Biochemist: What is the starting design, and how does it sit on its target, a RelE/ParE family toxin from a type II toxin-antitoxin system of Actinomycetes?

The target sequence is: MRLVRRFHSEAELEFEAAVDWYDVQQPGLGDDFLQSVEEALEFVLEWPSIAPVVSGWDQEPEVRTQSVARFPYQVHFFLINHELIIVAIAHHRRRPNYWKGRV

The starting minibinder, 82 residues long, is: SEFIEENIAKLPEPFQEPLREALEKGATPMEEAVEAIAKGSGASSSDPKLRADIEKNGEILNAIAEENSEKEVEKLPEAYQQ

Folding the sequences together gives this model.
């Protein structure tokens, strides 16, 4: 049975805000960011165990992280009941584990 | 790069040249690298044996992909990296 992705509501807001921010900076850049995030999600849905566990995260469930190509972002996610839950679309400069309450 | 080559050398031999070729064609998403390995091995990416081998080597593959991704981020204007 294949994994089904689901965004945490705060992660969805982060994703939408980042797409909008890049689009304001340069026409088409928001679409590029969106595409890079979608490619990262396609990869983790196909290969959910390759991405490493977030550094220092020793709690259940395991939260793993995947880089977003070209952009200084990480997708943080965990698996439950055949779902892949996206907990954060995190800029590299955000505080470590600011998304902890979403798990 | 020296880091990327050192990590490629740790992979099973059938993975090495397909991955080098994928990386030489430009920065590629990890998905494209995995597809190149599958083609070079003569198997589909859905082959259970190939999938197990890829997953077993996941840390090495991820390290190569992360180093390659950092090079891609450097191409963005500095203002967008903050």

Structural biologist: It engages the target with helices 3 and 4 and its tail. All structures and binding effects here are computed, with no binder made or tested. From helix 3, M30, E31 and V34 rest against target F43. Binder V34, R51, I54 and E55 surround target W47, and R51 also bonds to target E46. Farther along helix 4, N62 meets target P52, E66 hydrogen-bonds to target S67, and V73 lies against target R70. In the tail, L76, Y80 and Q82 reach target R70, L29 and H91, respectively.

Biochemist: With that as the baseline, what do the binder mutations E72R and L76N do?

Structural biologist: E72 has no lasting contact with the target, while L76 leans on target R70. This candidate ranks far worse and cannot be placed reliably on the target. Losing leucine's nonpolar surface may hurt, as may adding positive charge near a target arginine, but the effects cannot be separated.

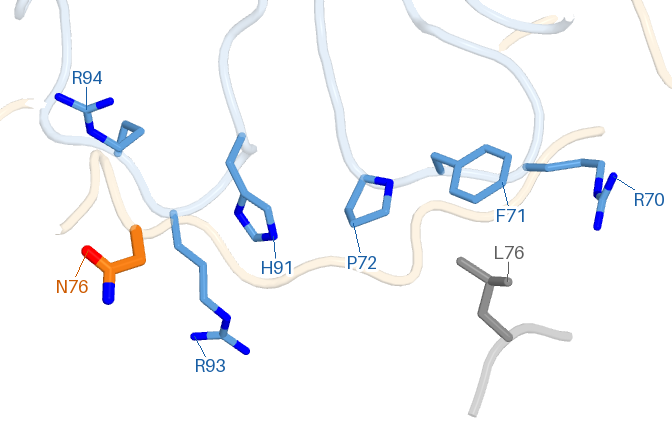
L76N is overlaid on the earlier pose near target R70, F71 and H91, with the old side chain gray, the new one orange and target residues blue. In every panel, a dashed line is a polar contact in that particular model; the description keeps to bonds found in a majority of the models.

Biochemist: What about R51K with E66Q?

Structural biologist: R51 forms a salt bridge with target E46, hydrogen-bonds to its backbone and lies against target W47. E66 hydrogen-bonds to target S67. The pair is disfavored by the calculation, and its placement is uncertain. Though both swaps look conservative, lysine lacks arginine's flat, branched tip and glutamine lacks glutamate's charge, and either could matter.

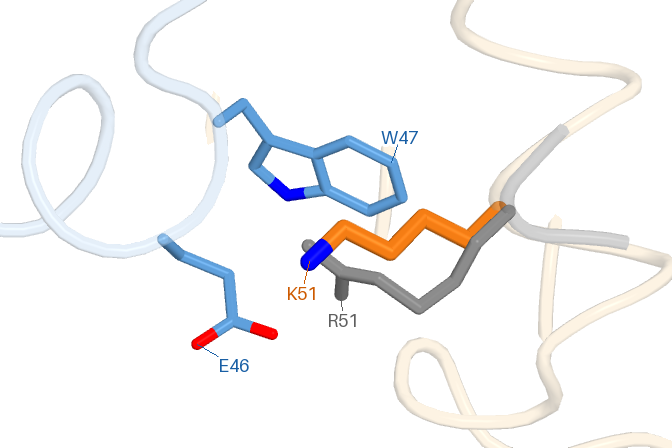
Binder R51K is shown beside target E46 and W47.

Biochemist: And E66W together with E72K?

Structural biologist: E66 supplies that bond to target S67, and E72 has no regular partner. The modelled interaction gets much weaker, with no dependable binding arrangement. A bulky ring may fit poorly at this polar contact, or the more positive binder may be less compatible with target R70.

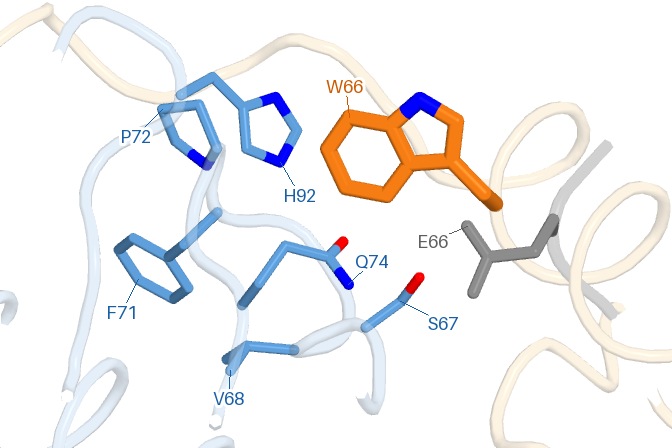
Binder E66W is shown with target S67, V68 and Q74.

Biochemist: How does a candidate with V34N and E72W fare?

Structural biologist: V34 nestles against target F43 and W47, whereas E72 holds on to nothing in the target. It ranks far worse, and no clear pose emerges. A polar amide is plausibly a poor partner for those aromatic rings, although the tryptophan may share the blame.

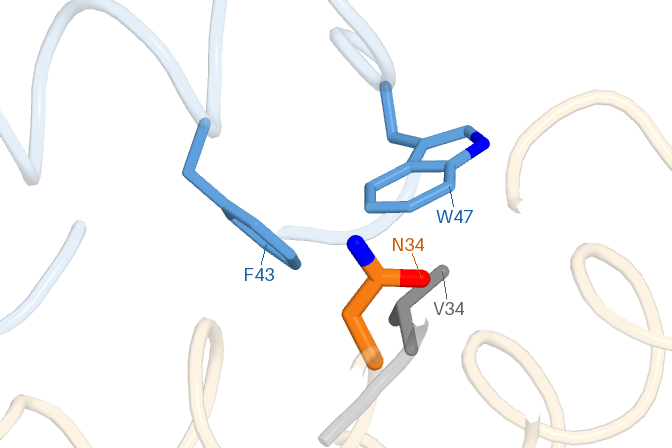
Binder V34N appears with target F43 and W47.

Biochemist: What if M30E accompanies R51K?

Structural biologist: M30 lies on target F43, and R51 engages target E46 and W47. The calculation strongly disfavors the combination and leaves its position unresolved. Burying a carboxylate against phenylalanine would cost favorable contacts with water, which may add to any penalty from the lysine.

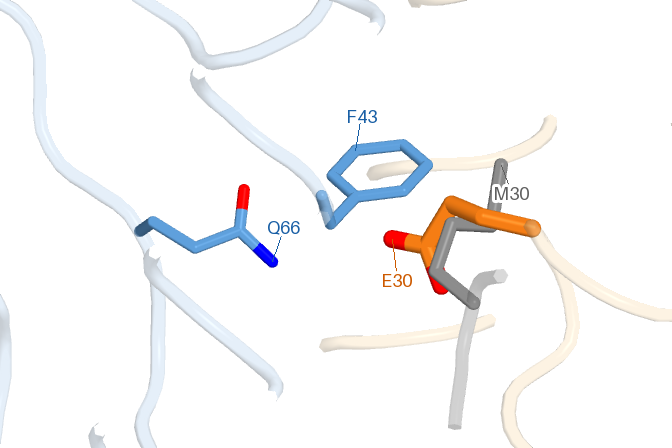
Binder M30E is overlaid on the earlier pose beside target F43 and Q66.

Biochemist: What does P29T do alone?

Structural biologist: P29 sits in the loop just before helix 3, without a persistent target contact. This candidate ranks better and becomes the baseline. The threonine only grazes target E39 and A69. Elsewhere, binder S69 gains a hydrogen bond to the backbone of target R70 and binder V73 meets target P72, while binder N62 leaves target P52. The benefit may be indirect, with removal of the rigid proline letting the helices settle differently.

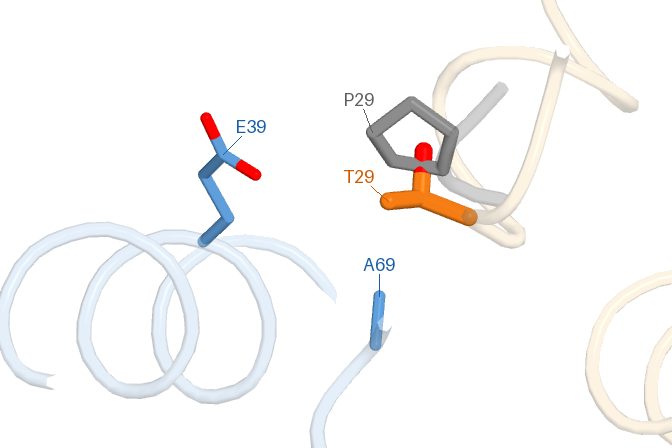
Binder P29T is shown near target E39 and A69.

Biochemist: With T29 carried forward, what happens with R51F and E72V?

Structural biologist: R51 still bonds to target E46 and rests on target W47, and E72 now touches target R70. The modelled interaction gets far weaker, and there is no trustworthy pose to inspect. Phenylalanine cannot reproduce arginine's salt bridge or hydrogen bond, and valine removes a negative charge beside target R70, so both may contribute.

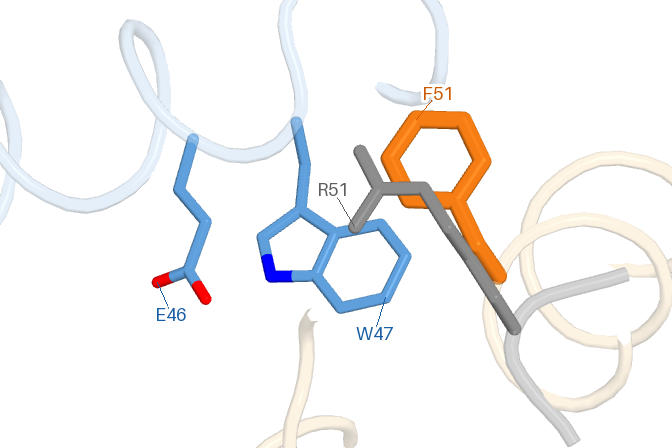
Binder R51F is drawn with target E46 and W47.

Biochemist: In the tail, what about Y80F and Q82W?

Structural biologist: In this baseline, Y80 lies against target W21 and Q82 brushes target R93. The candidate ranks worse. F80 contacts target Q25 instead, and W82 rests on target R93. Binder E31 moves away from target E42 and onto F43, but binder S69 loses its bond to the backbone of target R70. The altered tail may disturb the fit farther along the interface.

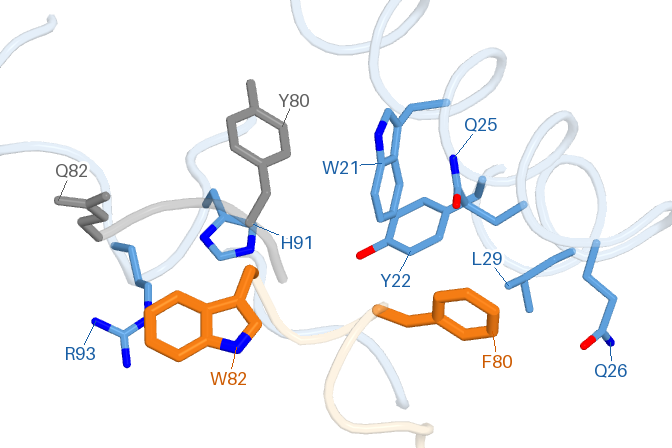
Y80F and Q82W appear near target W21, Q25 and R93, with the old binder overlaid on the new pose.

Biochemist: What about S69R and V73L in helix 4?

Structural biologist: S69 bonds to the backbone of target R70, and V73 touches target R70, F71 and P72. This candidate is strongly favored by the calculation, so both mutations join the baseline. The pose shifts: R69 lies along target S67 and hydrogen-bonds to the backbone of target V68 and F71, while L73 rests on target R70. Binder T29 now sits against target S67 and A69, binder E31 comes near target E39 instead of E42, and binder E72 and L76 release target R70 and F71, respectively. Arginine's reach and hydrogen-bond donors probably suit the carbonyls of this target loop, though the gain belongs to the pair.

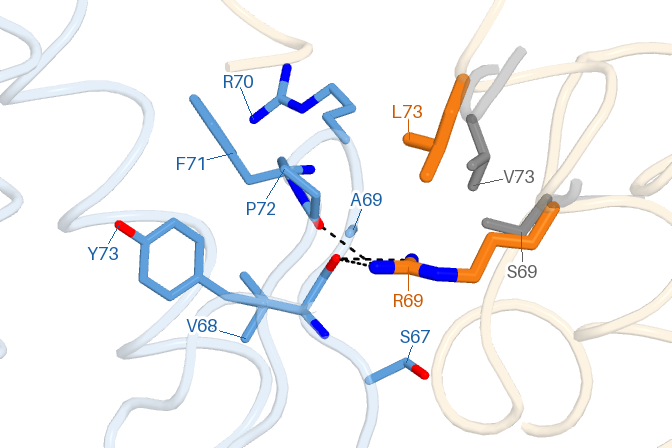
S69R and V73L appear along target S67 through Y73, with the old binder overlaid on the new pose.

Biochemist: From there, what do E31A and R69S do?

Structural biologist: E31 touches target F43 and the similarly charged E39, while R69 grips the backbone of the target loop. The modelled interaction gets weaker. A31 still meets target F43, but S69 finds no stable partner, and binder E66 loses its bond to target S67. Losing the arginine's bonds probably outweighs any relief of charge repulsion.

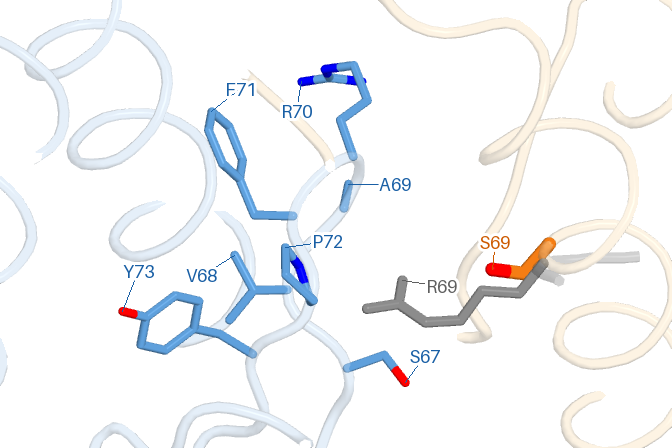
Binder R69S is shown with target S67, V68, R70 and F71.

Biochemist: And L73N by itself?

Structural biologist: L73 rests against target R70. The mutation is disfavored by the calculation. Asparagine hardly reaches that arginine, and binder T29 and E31 lose their packing against target S67 and E39, respectively. This suggests that position 73 benefits from a nonpolar side chain able to lie along the arginine.

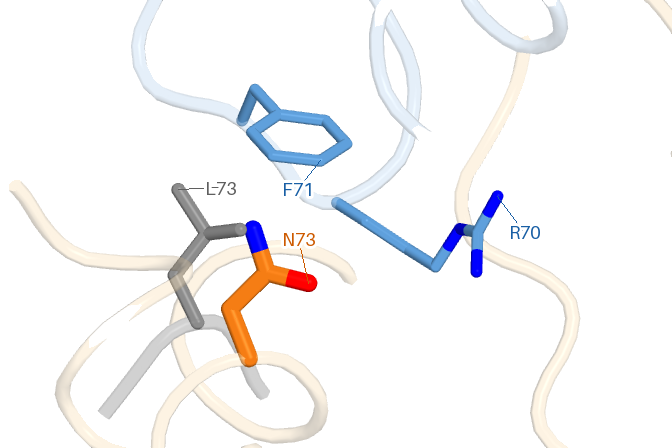
Binder L73N appears beside target R70 and F71.

Biochemist: What happens with I54V?

Structural biologist: I54, in helix 4, contacts target W47. The ranking is essentially unchanged, so the baseline keeps isoleucine. Valine still reaches the tryptophan, and binder E55 picks up target I50. A slightly smaller branched side chain appears to do the same job.

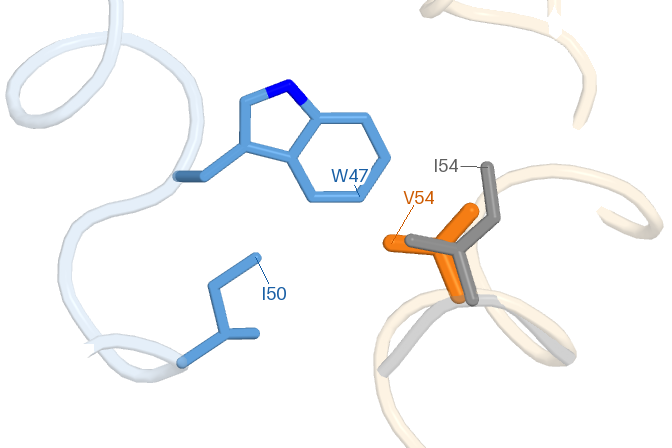
Binder I54V is drawn with target W47 and I50.

Biochemist: How about E55M with A79W?

Structural biologist: E55 leans on target W47, and A79, in the tail, skims target W21, Y22, Q25, Q26 and L29. The candidate ranks far worse. M55 touches target W47, S49 and I50, and W79 lies against target Q25, Q26 and L29. However, binder L73 leaves target R70, and the backbone of binder Q82 loses its bond to target Y22. The added bulk may make local contacts at the expense of more useful ones.

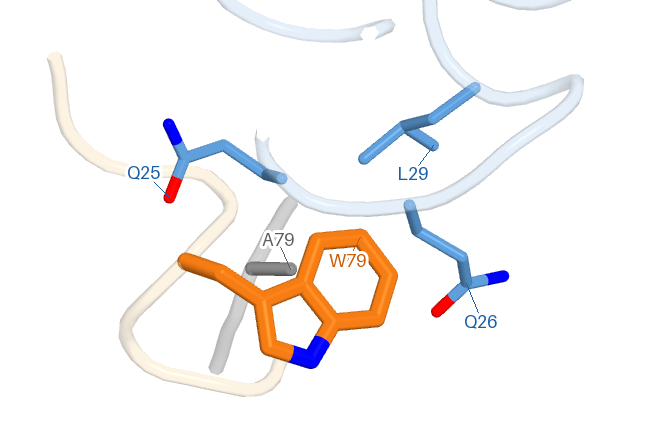
Binder A79W is shown with target Q25, Q26 and L29.

Biochemist: What do R51K and E66Q do on the present baseline?

Structural biologist: R51 has its salt bridge and backbone bond to target E46 beside W47, and E66 bonds to target S67. The pair ranks worse here too. Both hydrogen bonds and the tryptophan contact survive, but the salt bridge does not. Binder L73 and L76 also leave target R70, and binder Q82 loses its bond to target Y22. The missing salt bridge and these distant losses could each explain it.

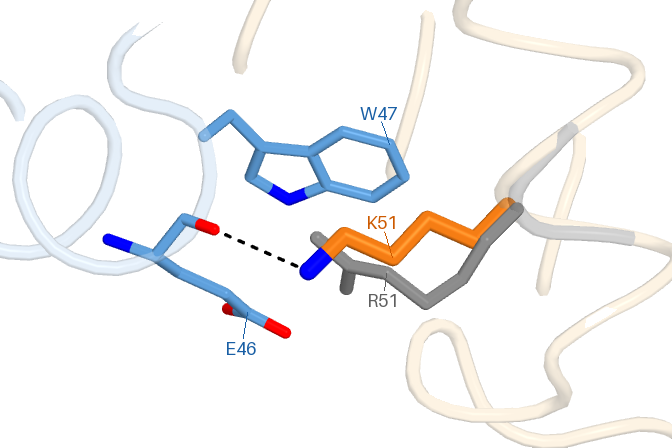
Binder R51K appears next to target E46 and W47.

Biochemist: And E31A paired with L76M?

Structural biologist: E31 sits against target E39 and F43, and L76 against target R70. The modelled interaction stays about the same, and neither mutation is kept. A31 retains target F43 and M76 retains target R70, while binder L73 gains target F71 and the backbone of binder Q82 bonds to target H91. Unless the effects cancel, both are tolerated, which points toward R69S as the earlier problem when it accompanies E31A.

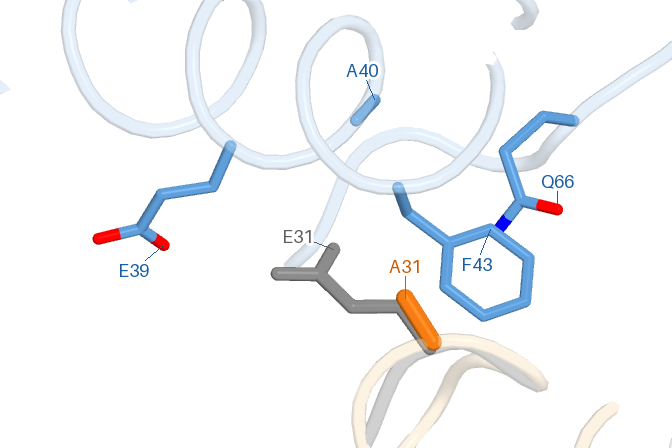
Binder E31A is shown with target E39, A40, F43 and Q66.

Biochemist: What does E32M do?

Structural biologist: E32, in helix 3, makes only a glancing contact with target A69. The calculation disfavors this candidate. Methionine stays just as peripheral, and binder T29 loses contact with target S67. The contacts at position 32 do not explain the result.

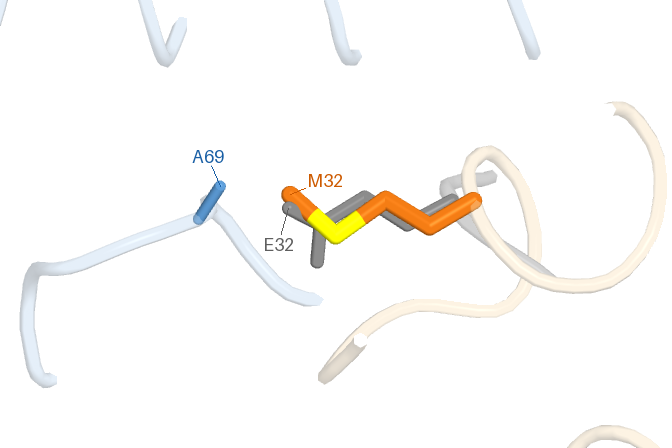
Binder E32M is drawn near target A69.

Biochemist: What about L50F and G58A?

Structural biologist: Both are in helix 4, where L50 has no consistent target partner and G58 scarcely reaches target I50. The modelled interaction gets stronger, and both enter the baseline. F50 meets target W47, A58 sits against target I50, and binder E55 shifts from target W47 to I50. The ring and methyl group probably cover more of this hydrophobic patch, and alanine may also steady the helix, but their separate contributions are unknown.

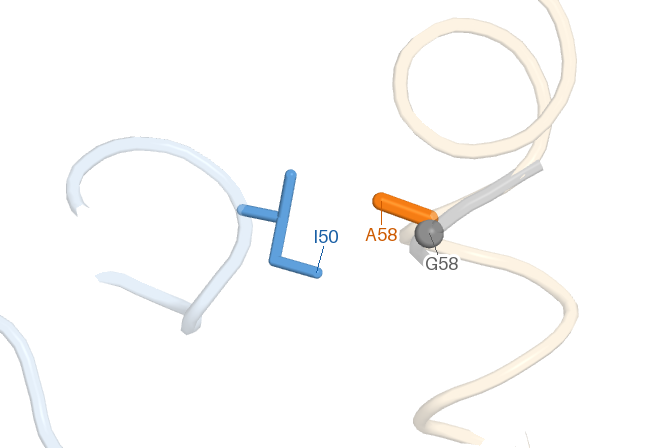
Binder G58A appears beside target I50.

Biochemist: How does E32I with Y80G compare?

Structural biologist: E32 still just brushes target A69. Y80 now lies against target L29, R70 and F71 and hydrogen-bonds to target D32 and R70. This candidate ranks far worse. I32 remains marginal, and G80 only skims target W21 and H91. Binder A79 gains contacts with target Y22 and H91, but binder L73 loses target R70, and binder Q82 loses target W21 and Y22. Removing the tyrosine probably unseats the tail, although E32I may contribute.

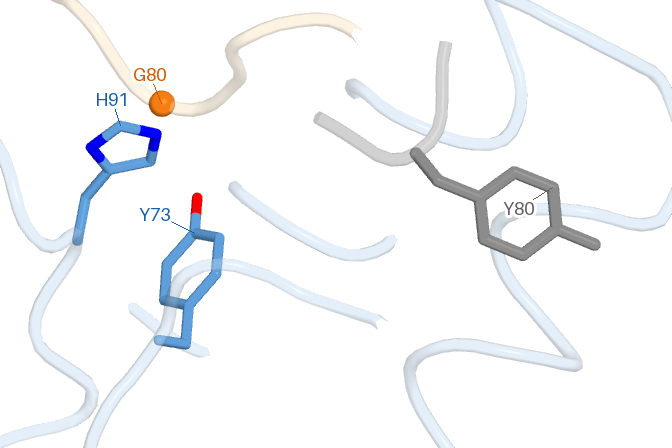
Y80G appears near target Y73 and H91, with the old binder overlaid on the new pose.

Biochemist: Which design ranks best overall?

Structural biologist: The one carrying P29T, L50F, G58A, S69R and V73L. It ranks far better than the start, and its interface is predicted with confidence.

Its sequence is: SEFIEENIAKLPEPFQEPLREALEKGATTMEEAVEAIAKGSGASSSDPKFRADIEKNAEILNAIAEENREKELEKLPEAYQQ

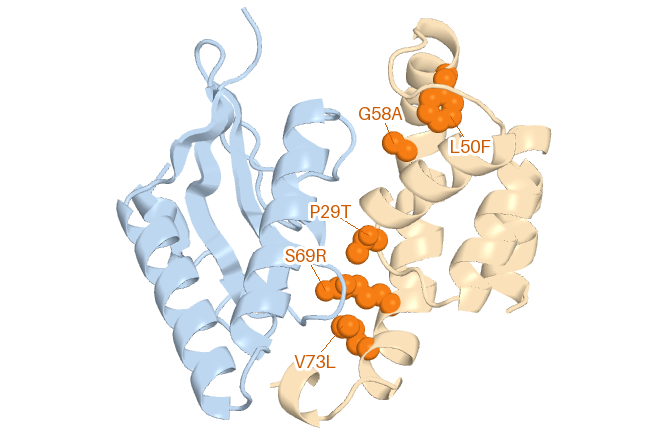
The whole final complex shows the target in pale blue and the binder in pale orange, with side chains that differ from the start as orange spheres.

Biochemist: So what does this target want from a binder?

Structural biologist: The predictions favor nonpolar cover over target F43, W47 and I50, supplied by binder M30, V34, F50, I54 and A58, with valine tolerated at 54. They favor arginine at binder 51 and 69, where it can hydrogen-bond to the target backbone at E46 and at V68 and F71, respectively. Binder T29 and E66 flank target S67. Around target R70, the preferred arrangement has leucine at binder 73, leucine or methionine at 76, and tyrosine at 80, which combines ring packing with hydrogen bonds to target D32 and R70.

They argue against polar replacements at binder 30, 34, 73 and 76, giving up either arginine, replacing binder E32, E66 or Y80, and adding tryptophan to the tail. Most of those warnings come from paired mutations, so they are less certain for any single position. Extra contact alone is not enough: bulky additions are disfavored here when existing contacts with the target loop around R70 are lost along the way.